# Tuning a minibinder against an FCB group polyketide cyclase / dehydrase and lipid transport protein

Target sequence: MNIRKELIINANIDKAWQVLGHDFAGAYKWASVVNHSESRGGSLNGSSCGERGCDIAGMGKTREKLIKYSDADHLLSYTVPQGMPSMVRYATNTWQLLPLNDPNKSKLVMEMNVTLGGFMGIIMQPMMKMMMGKMAKVTTDDFKYYVETGRPSEAKIKAAKKYKG

Starting binder: DDDDEDEDALFRALKKRLEEIVKALKKAGDDDDVAELEEFMSKVTDFHDQYNDDDDDDDDADRRRRRRQ

Predicted complex (target, then binder):
């Protein structure tokens, strides 16, 4: 199954890439669905880390490993080798920023591909697609808000209060 | 707003189908599949409730006026 989100970021592409690519392990600063994230070391093609660990609200802990990274193309892609439900055979998430005619704007493209398998995969696929679509919308909206304002979204502020342990 | 209503109706329909499947798995004694499906349903329900209410801007869904301060 495939989920794709596109939206305009009212910010320079390099500013947006600083948050998305250079601070790959720092997603917890802006993504409301990510309660915590941290580097698990490594590097791919000059990235700050090759793998990150995330604590996803409602879903638990994941490990996300870069498989593509390009500062020149403002592109990254990662797989999720740990933390997905058992019916998930393979998952990738690709983020890219594209230039626009206005240098104070950029286009965000996020594309998620998930392969499900088995009897449970068939049963759960419609709900999984709906949930992942909502997560993608919330996360890309959070990214846009943070890059444009320098502050976490209202959704992120709410999520951070609930996470305090 | 119309997208939120369609999404919520779809969520409820899908949840009901999964609940029917859980009942069948319980009758069959497939406790491992019941546990996995119930855990998944709990997680997706929590996520749906948390983020679906943001689009309504009703903002009462968070604790529905019980937190009047």
């Amino acid at each position: 199954m495939n989920i794709r989100k596109e939206l305009i970021i009212n910010a320079n592409i390099d500013k947006a890439w600083q948050v998305l690519g250079h601070d790959f392990a720092g997603a917890y600063k802006w993504a409301s669905v990510v309660n915590h994230s941290e580097s698990r070391g490594g590097s791919l093609n000059g990235s700050s880390c090759g793998e990150r660990g995330c604590d996803i609200a409602g879903m638990g802990k994941t490990r996300e490993k870069l498989i593509k990274y390009s500062d020149a193309d403002h592109l990254l892609s990662y797989t999720v080798p740990q933390g997905m439900p058992s019916m998930v055979r393979y998952a990738t998430n690709t983020w890219q920023l594209l230039p626009l005619n206005d240098p104070n704007k950029s286009k965000l493209v996020m594309e998620m591909n998930v392969t499900l398998g088995g009897f449970m995969g068939i049963i759960m696929q419609p709900m999984m697609k709906m949930m992942m679509g909502k997560m993608a919308k919330v996360t890309t909206d959070d990214f846009k808000y943070y890059v444009e304002t320098g502050r976490p979204s209202e959704a992120k502020i709410k999520a951070a209060k609930k996470y305090k342990g | 707003d119309d997208d939120d209503e369609d999404e919520d109706a779809l969520f409820r329909a899908l949840k009901k189908r999964l609940e029917e499947i859980v009942k069948a798995l319980k009758k069959a004694g497939d406790d491992d599949d019941v546990a996995e499906l119930e855990e998944f349903m709990s997680k997706v329900t929590d996520f749906h409730d948390q983020y679906n209410d943001d689009d309504d801007d009703d903002d009462d869904a968070d604790r529905r006026r019980r937190r009047r301060q």

Every verdict on binding here comes from a predicted interface, so structures and outcomes alike are computed, not measured.

## L10F and L18F

Q: In the binder's first helix, L10 rests on target M130, and L18 on target I123 and M127. What's the likely effect of L10F with L18F?

A: Likely a large loss in binding, so the starting design remains the current lead. No reliable bound structure emerges. Perhaps the rings fit less well than the leucines.

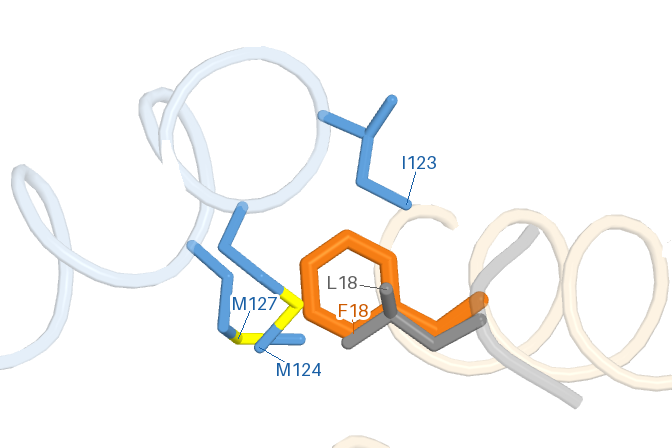
L18F beside target I123, M124 and M127, with the old side chain gray, the new one orange and target residues blue. Throughout, dashed lines are the polar contacts of just the one model drawn; some don't hold up in repeat predictions, and the text doesn't count them.

## E36D, F47Y and Q50N

Q: In the binder's second helix, E36 hydrogen-bonds to target S86 and touches M120, F47 contacts target V33, M131, K134 and M135, and Q50 grazes target A159 and K162. Would E36D, F47Y and Q50N leave binding unaffected?

A: No, predicted binding drops sharply, and the binder cannot be confidently placed. Shorter reach or a hydroxyl in greasy surroundings could be responsible.

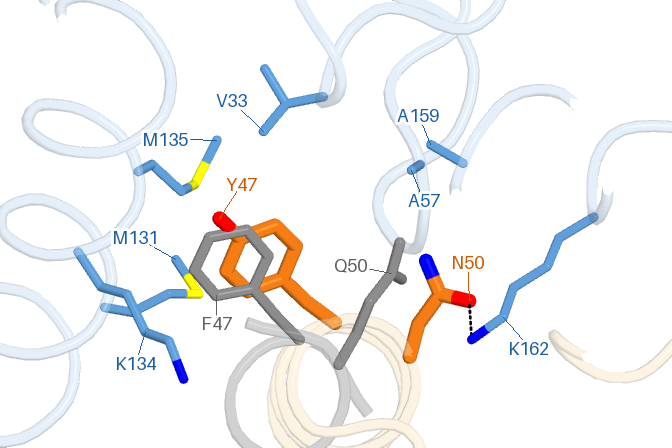
F47Y and Q50N with target V33, M131, M135 and K162.

## D33N and H48F

Q: Binder D33 lies against target M120, while binder H48 has no steady partner. In short, what is the expected effect of D33N with H48F?

A: They are expected to enhance binding, and this variant becomes the current lead. N33 still touches target M120, and F48 reaches target M130, M131 and K134, although binder Y51 loses two hydrogen bonds. Removing a charge beside methionine or adding nonpolar contact may help.

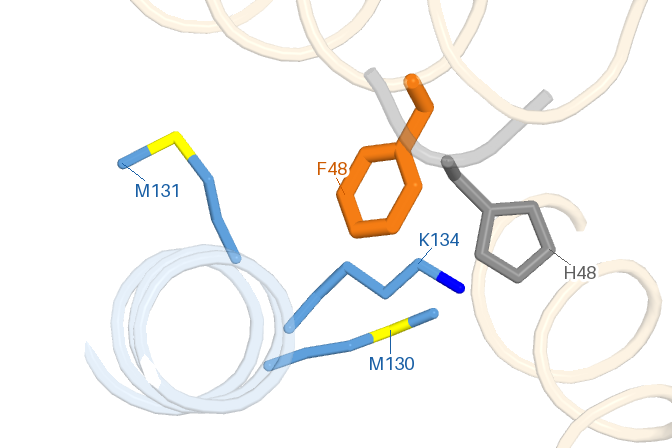
H48F with target M130, M131 and K134.

## L18F, N33M and Y51T

Q: Binder L18 touches target I123 and M127, and N33 target M120. Binder Y51 hydrogen-bonds to target S32 and V33 and contacts K134 and V138. Does the L18F, N33M and Y51T variant outperform the current lead?

A: No, it is predicted to underperform. F18 adds target M124 and M33 adds target F119, but T51 only skims the surface. Extra hydrophobic contact apparently does not guarantee a better fit.

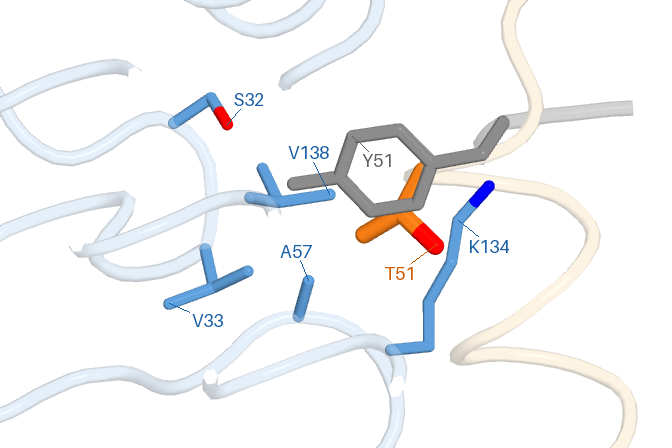
Y51T with target S32, V33, K134 and V138.

## K43R and V44A

Q: Midway along the second helix, K43 leans on target M59, and V44 on target M127 and M131. Would K43R with V44A make the binder better?

A: Probably not; predicted binding looks unchanged, so the current lead stays. R43 hydrogen-bonds to the backbone of target M59, while A44 keeps target M127 but loses M131. These effects may offset each other.

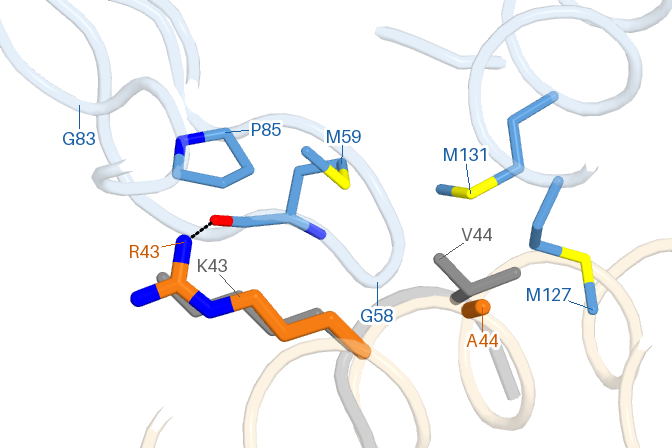
K43R and V44A with target M59, M127 and M131.

## L18F, E36D and F40Q

Q: Binder L18 meets target I123 and M127, E36 meets target S86, M87, M120 and M124, and F40 covers target M124, M127 and M128. Do L18F, E36D and F40Q together tend to improve or spoil binding?

A: They spoil predicted binding badly. F18 adds target M124, but D36 loses the hydrogen bond to target S86, and Q40 trades target M127 and M128 for M87. A polar amide is probably a poor substitute for a ring among methionines.

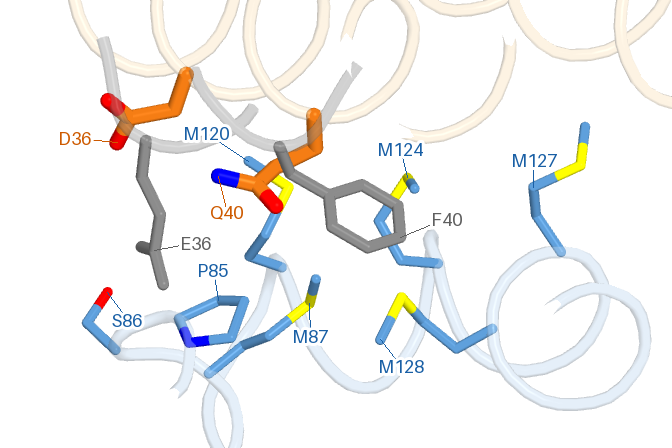
F40Q and E36D with target S86, M124, M127 and M128.

## F48D and D54Y

Q: Binder F48 sits against target M130, M131 and K134, and loop residue D54 brushes target K158. What's the likely effect of F48D with D54Y?

A: Likely no real change, and neither is kept. Neither new residue makes steady contact, and binder E7 loses its salt bridge to target K134. The ring at 48 looks dispensable here, which cautions against crediting it alone for the earlier gain.

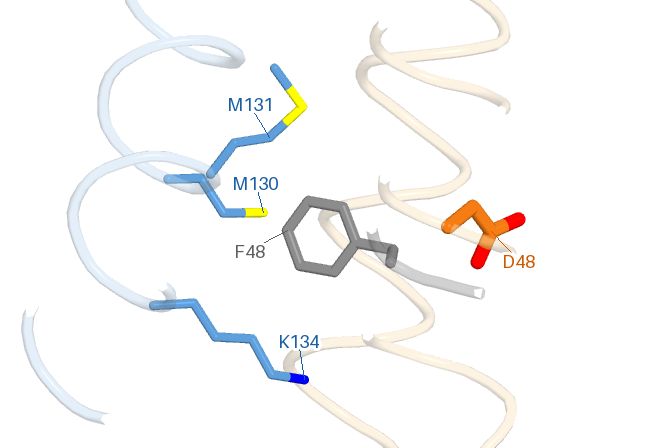
F48D with target M130, M131 and K134.

## E7L, K43R and F47V

Q: Binder E7 touches target M130 and pairs with K134, K43 rests on target M59, and F47 nestles among target V33, M131, K134 and M135. Is it true that E7L, K43R and F47V would leave binding unaffected?

A: No, computed binding falls steeply, with no dependable bound structure. K43R was tolerated alongside V44A, so suspicion falls on the lost charge at 7 or the lost ring at 47.

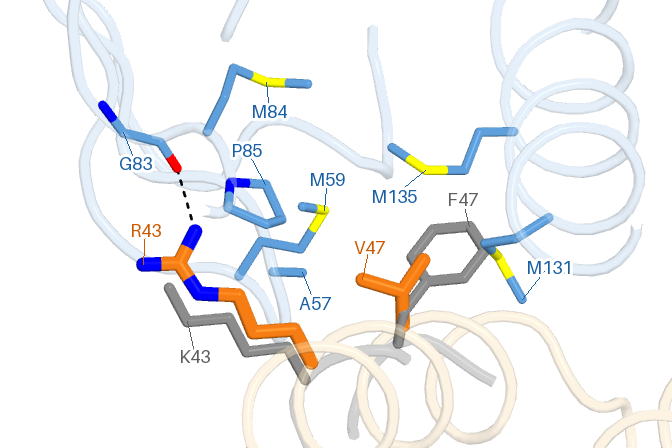
F47V and K43R with target M59, M131 and M135.

## V44L and F48H

Q: Binder V44 contacts target M127 and M131, and F48 contacts target M130, M131 and K134. Briefly, what should we expect from V44L with F48H?

A: They are expected to diminish binding greatly. Each new residue holds only target M131, and binder F40 loses target M127. Since aspartate was tolerated at 48, the bulkier leucine may be shifting the helix, though it is not tested alone.

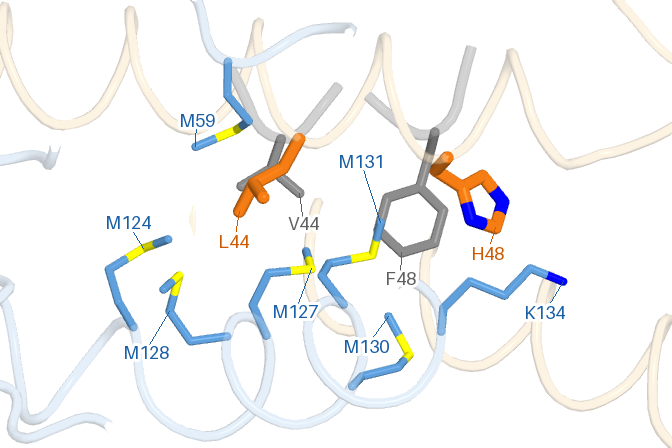
V44L and F48H with target M127, M130, M131 and K134.

## E7R, F11M and Q50Y

Q: Binder E7 forms a salt bridge with target K134, F11 lies on target M127 and M130, and Q50 grazes target A57 and K162. Does the E7R, F11M and Q50Y variant beat the current lead?

A: No, it is predicted to fall far short, and its placement is uncertain. Arginine might repel target K134, and methionine might cover the surface less well than a flat ring.

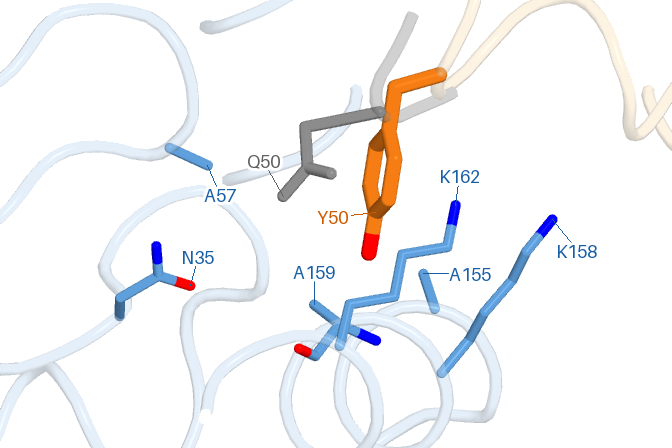
Q50Y with target A57, K158 and K162.

## L18H, E36D and Q50E

Q: Binder L18 touches target I123 and M127, E36 contacts target S86, M87, M120 and M124, and Q50 skims target A57 and K162. Would L18H, E36D and Q50E make the binder better?

A: Probably not; modelled binding looks much worse. H18 hydrogen-bonds to the backbone of target I123, D36 keeps the bond to target S86, and E50 forms a salt bridge with target K162. These polar links seem unable to replace the packing lost at 18 and 36.

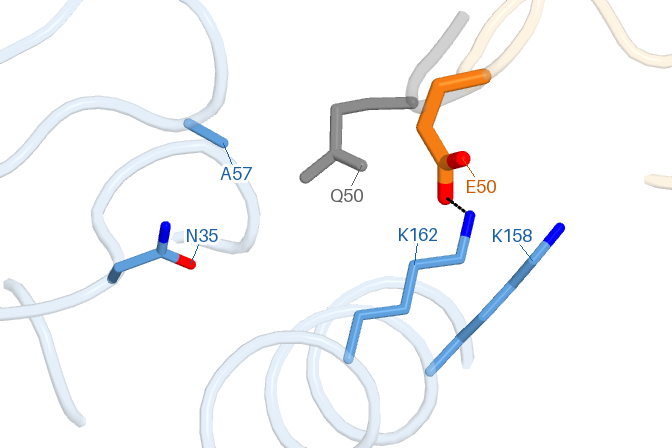
Q50E with target N35, A57, K158 and K162.

## K15Y, K43R and V44A

Q: Binder K15, in the first helix, just reaches target M127, while K43 touches target M59 and V44 target M127 and M131. Do K15Y, K43R and V44A tend to improve or spoil binding?

A: They improve predicted binding, and all three join the current lead. A44 touches both target methionines, binder L37 gains target I123, and binder F40 gains target M131. Y15 and R43 make only glancing contacts. Because K43R with V44A was neutral, K15Y makes the difference in this combination, although its own contacts do not explain why.

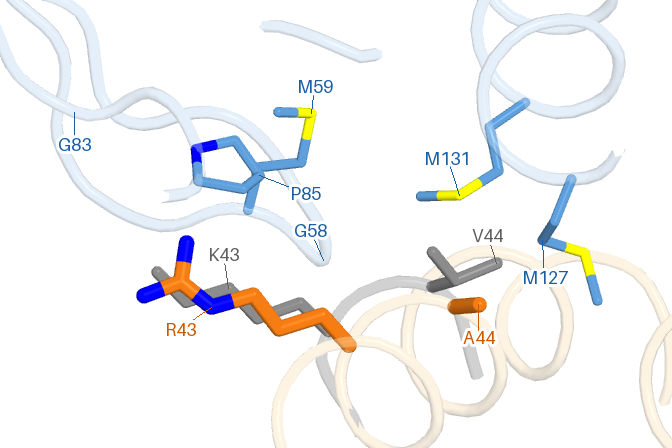
K43R and V44A with target M59, P85, M127 and M131.

## D2E, L10A and D49K

Q: Binder loop residue D2 touches target K137, L10 touches target M130, and D49 has no steady partner. What's the likely effect of D2E, L10A and D49K?

A: Likely no real change, so the current lead holds. E2 and K49 make no lasting contact, and A10 only brushes target M130. These positions appear peripheral.

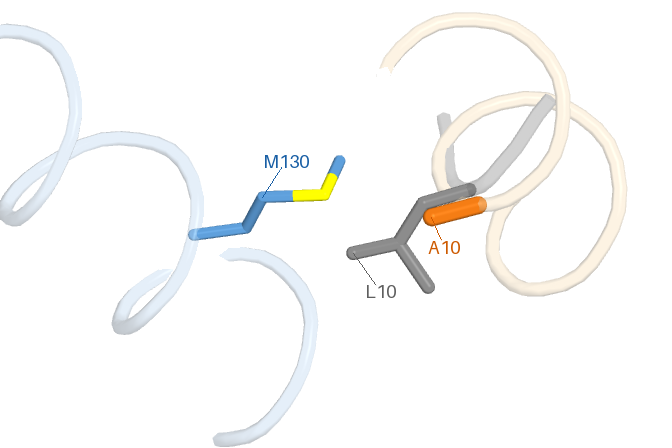
L10A with target M130.

## L14E and Y51A

Q: Binder L14 rests on target P126 and M127, and Y51 on target K134 and V138. Would L14E with Y51A leave binding unaffected?

A: Yes, predicted binding is essentially unaffected, and neither change is kept. E14 retains both partners and adds target M130, while A51 holds only target K134. Glutamate's carbon stem may stand in for leucine.

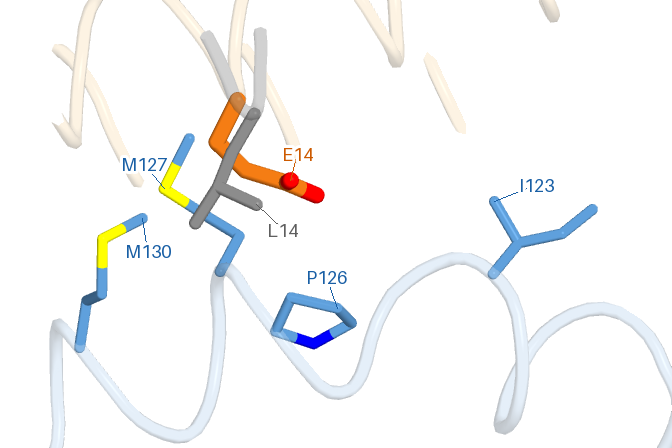
L14E with target P126, M127 and M130.

## D6E, F11R and R68L

Q: Binder F11 covers target M127 and M130, while binder D6 and R68 lack steady contacts. In brief, what is the expected effect of D6E, F11R and R68L?

A: They are expected to diminish binding. R11 still reaches both methionines, E6 and L68 remain unengaged, and binder E7 loses its packing against target K134. A charged group probably suits this greasy patch less well than a ring.

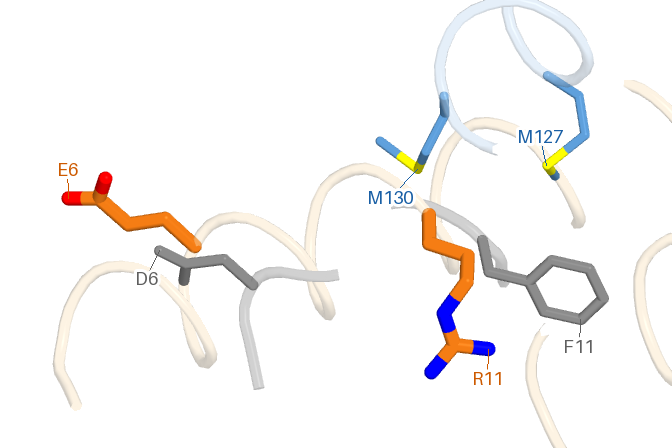
F11R and D6E with target M127 and M130.

## L14E, L25F and D49K

Q: Binder L14 contacts target P126 and M127, while binder L25 and D49 have no steady partners. Does the L14E, L25F and D49K variant outperform the current lead?

A: No, predicted performance is on par. E14 adds target M130, F25 reaches target F119, M120 and I123, and K49 stays unengaged. Binder R17 gains a hydrogen bond to target I123, but binder E36 loses its bond to target S86. Gains and losses may cancel.

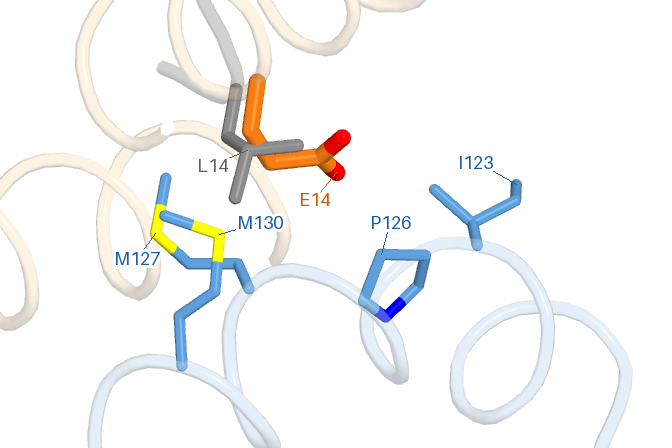
L14E with target I123, P126, M127 and M130.

## What this target wants

The best design carries K15Y, D33N, K43R, V44A and H48F. It is predicted to bind far better than the start, with a confidently modelled interface.

Final binder: DDDDEDEDALFRALYKRLEEIVKALKKAGDDDNVAELEEFMSRATDFFDQYNDDDDDDDDADRRRRRRQ

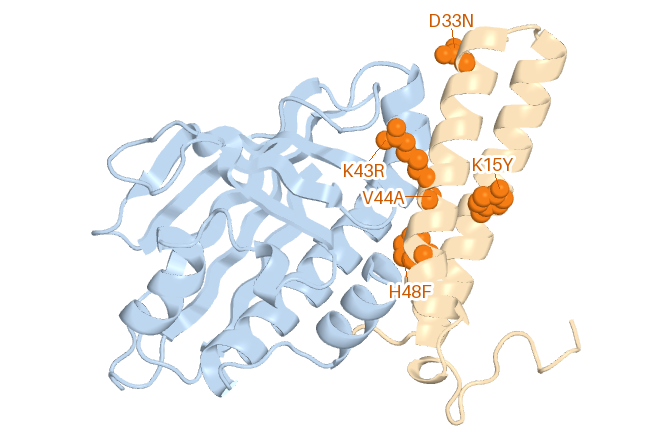
The final complex, with the target pale blue, the binder pale orange and side chains that differ from the start as orange spheres.

The predictions favor nonpolar side chains along the target's methionine-rich stretch from M120 to M135: phenylalanine at binder positions 11, 40 and 47, and aliphatic residues at 18, 21 and 37. They also favor a small residue at 44, with tyrosine at 15 alongside R43 and A44, and N33 together with F48.

At the edges, they favor keeping binder E7 near target K134 and binder E36 near target S86, although each polar link was lost in one variant without clear cost. Binder positions 14, 49 and 51 look more forgiving.

The predictions argue against replacing binder L18 or the phenylalanines at 11, 40 and 47, shortening E36, removing the negative charge at 7, or putting leucine at 44. Every variant with one of these changes fared worse, but each carried other changes too, so the individual blame remains an inference.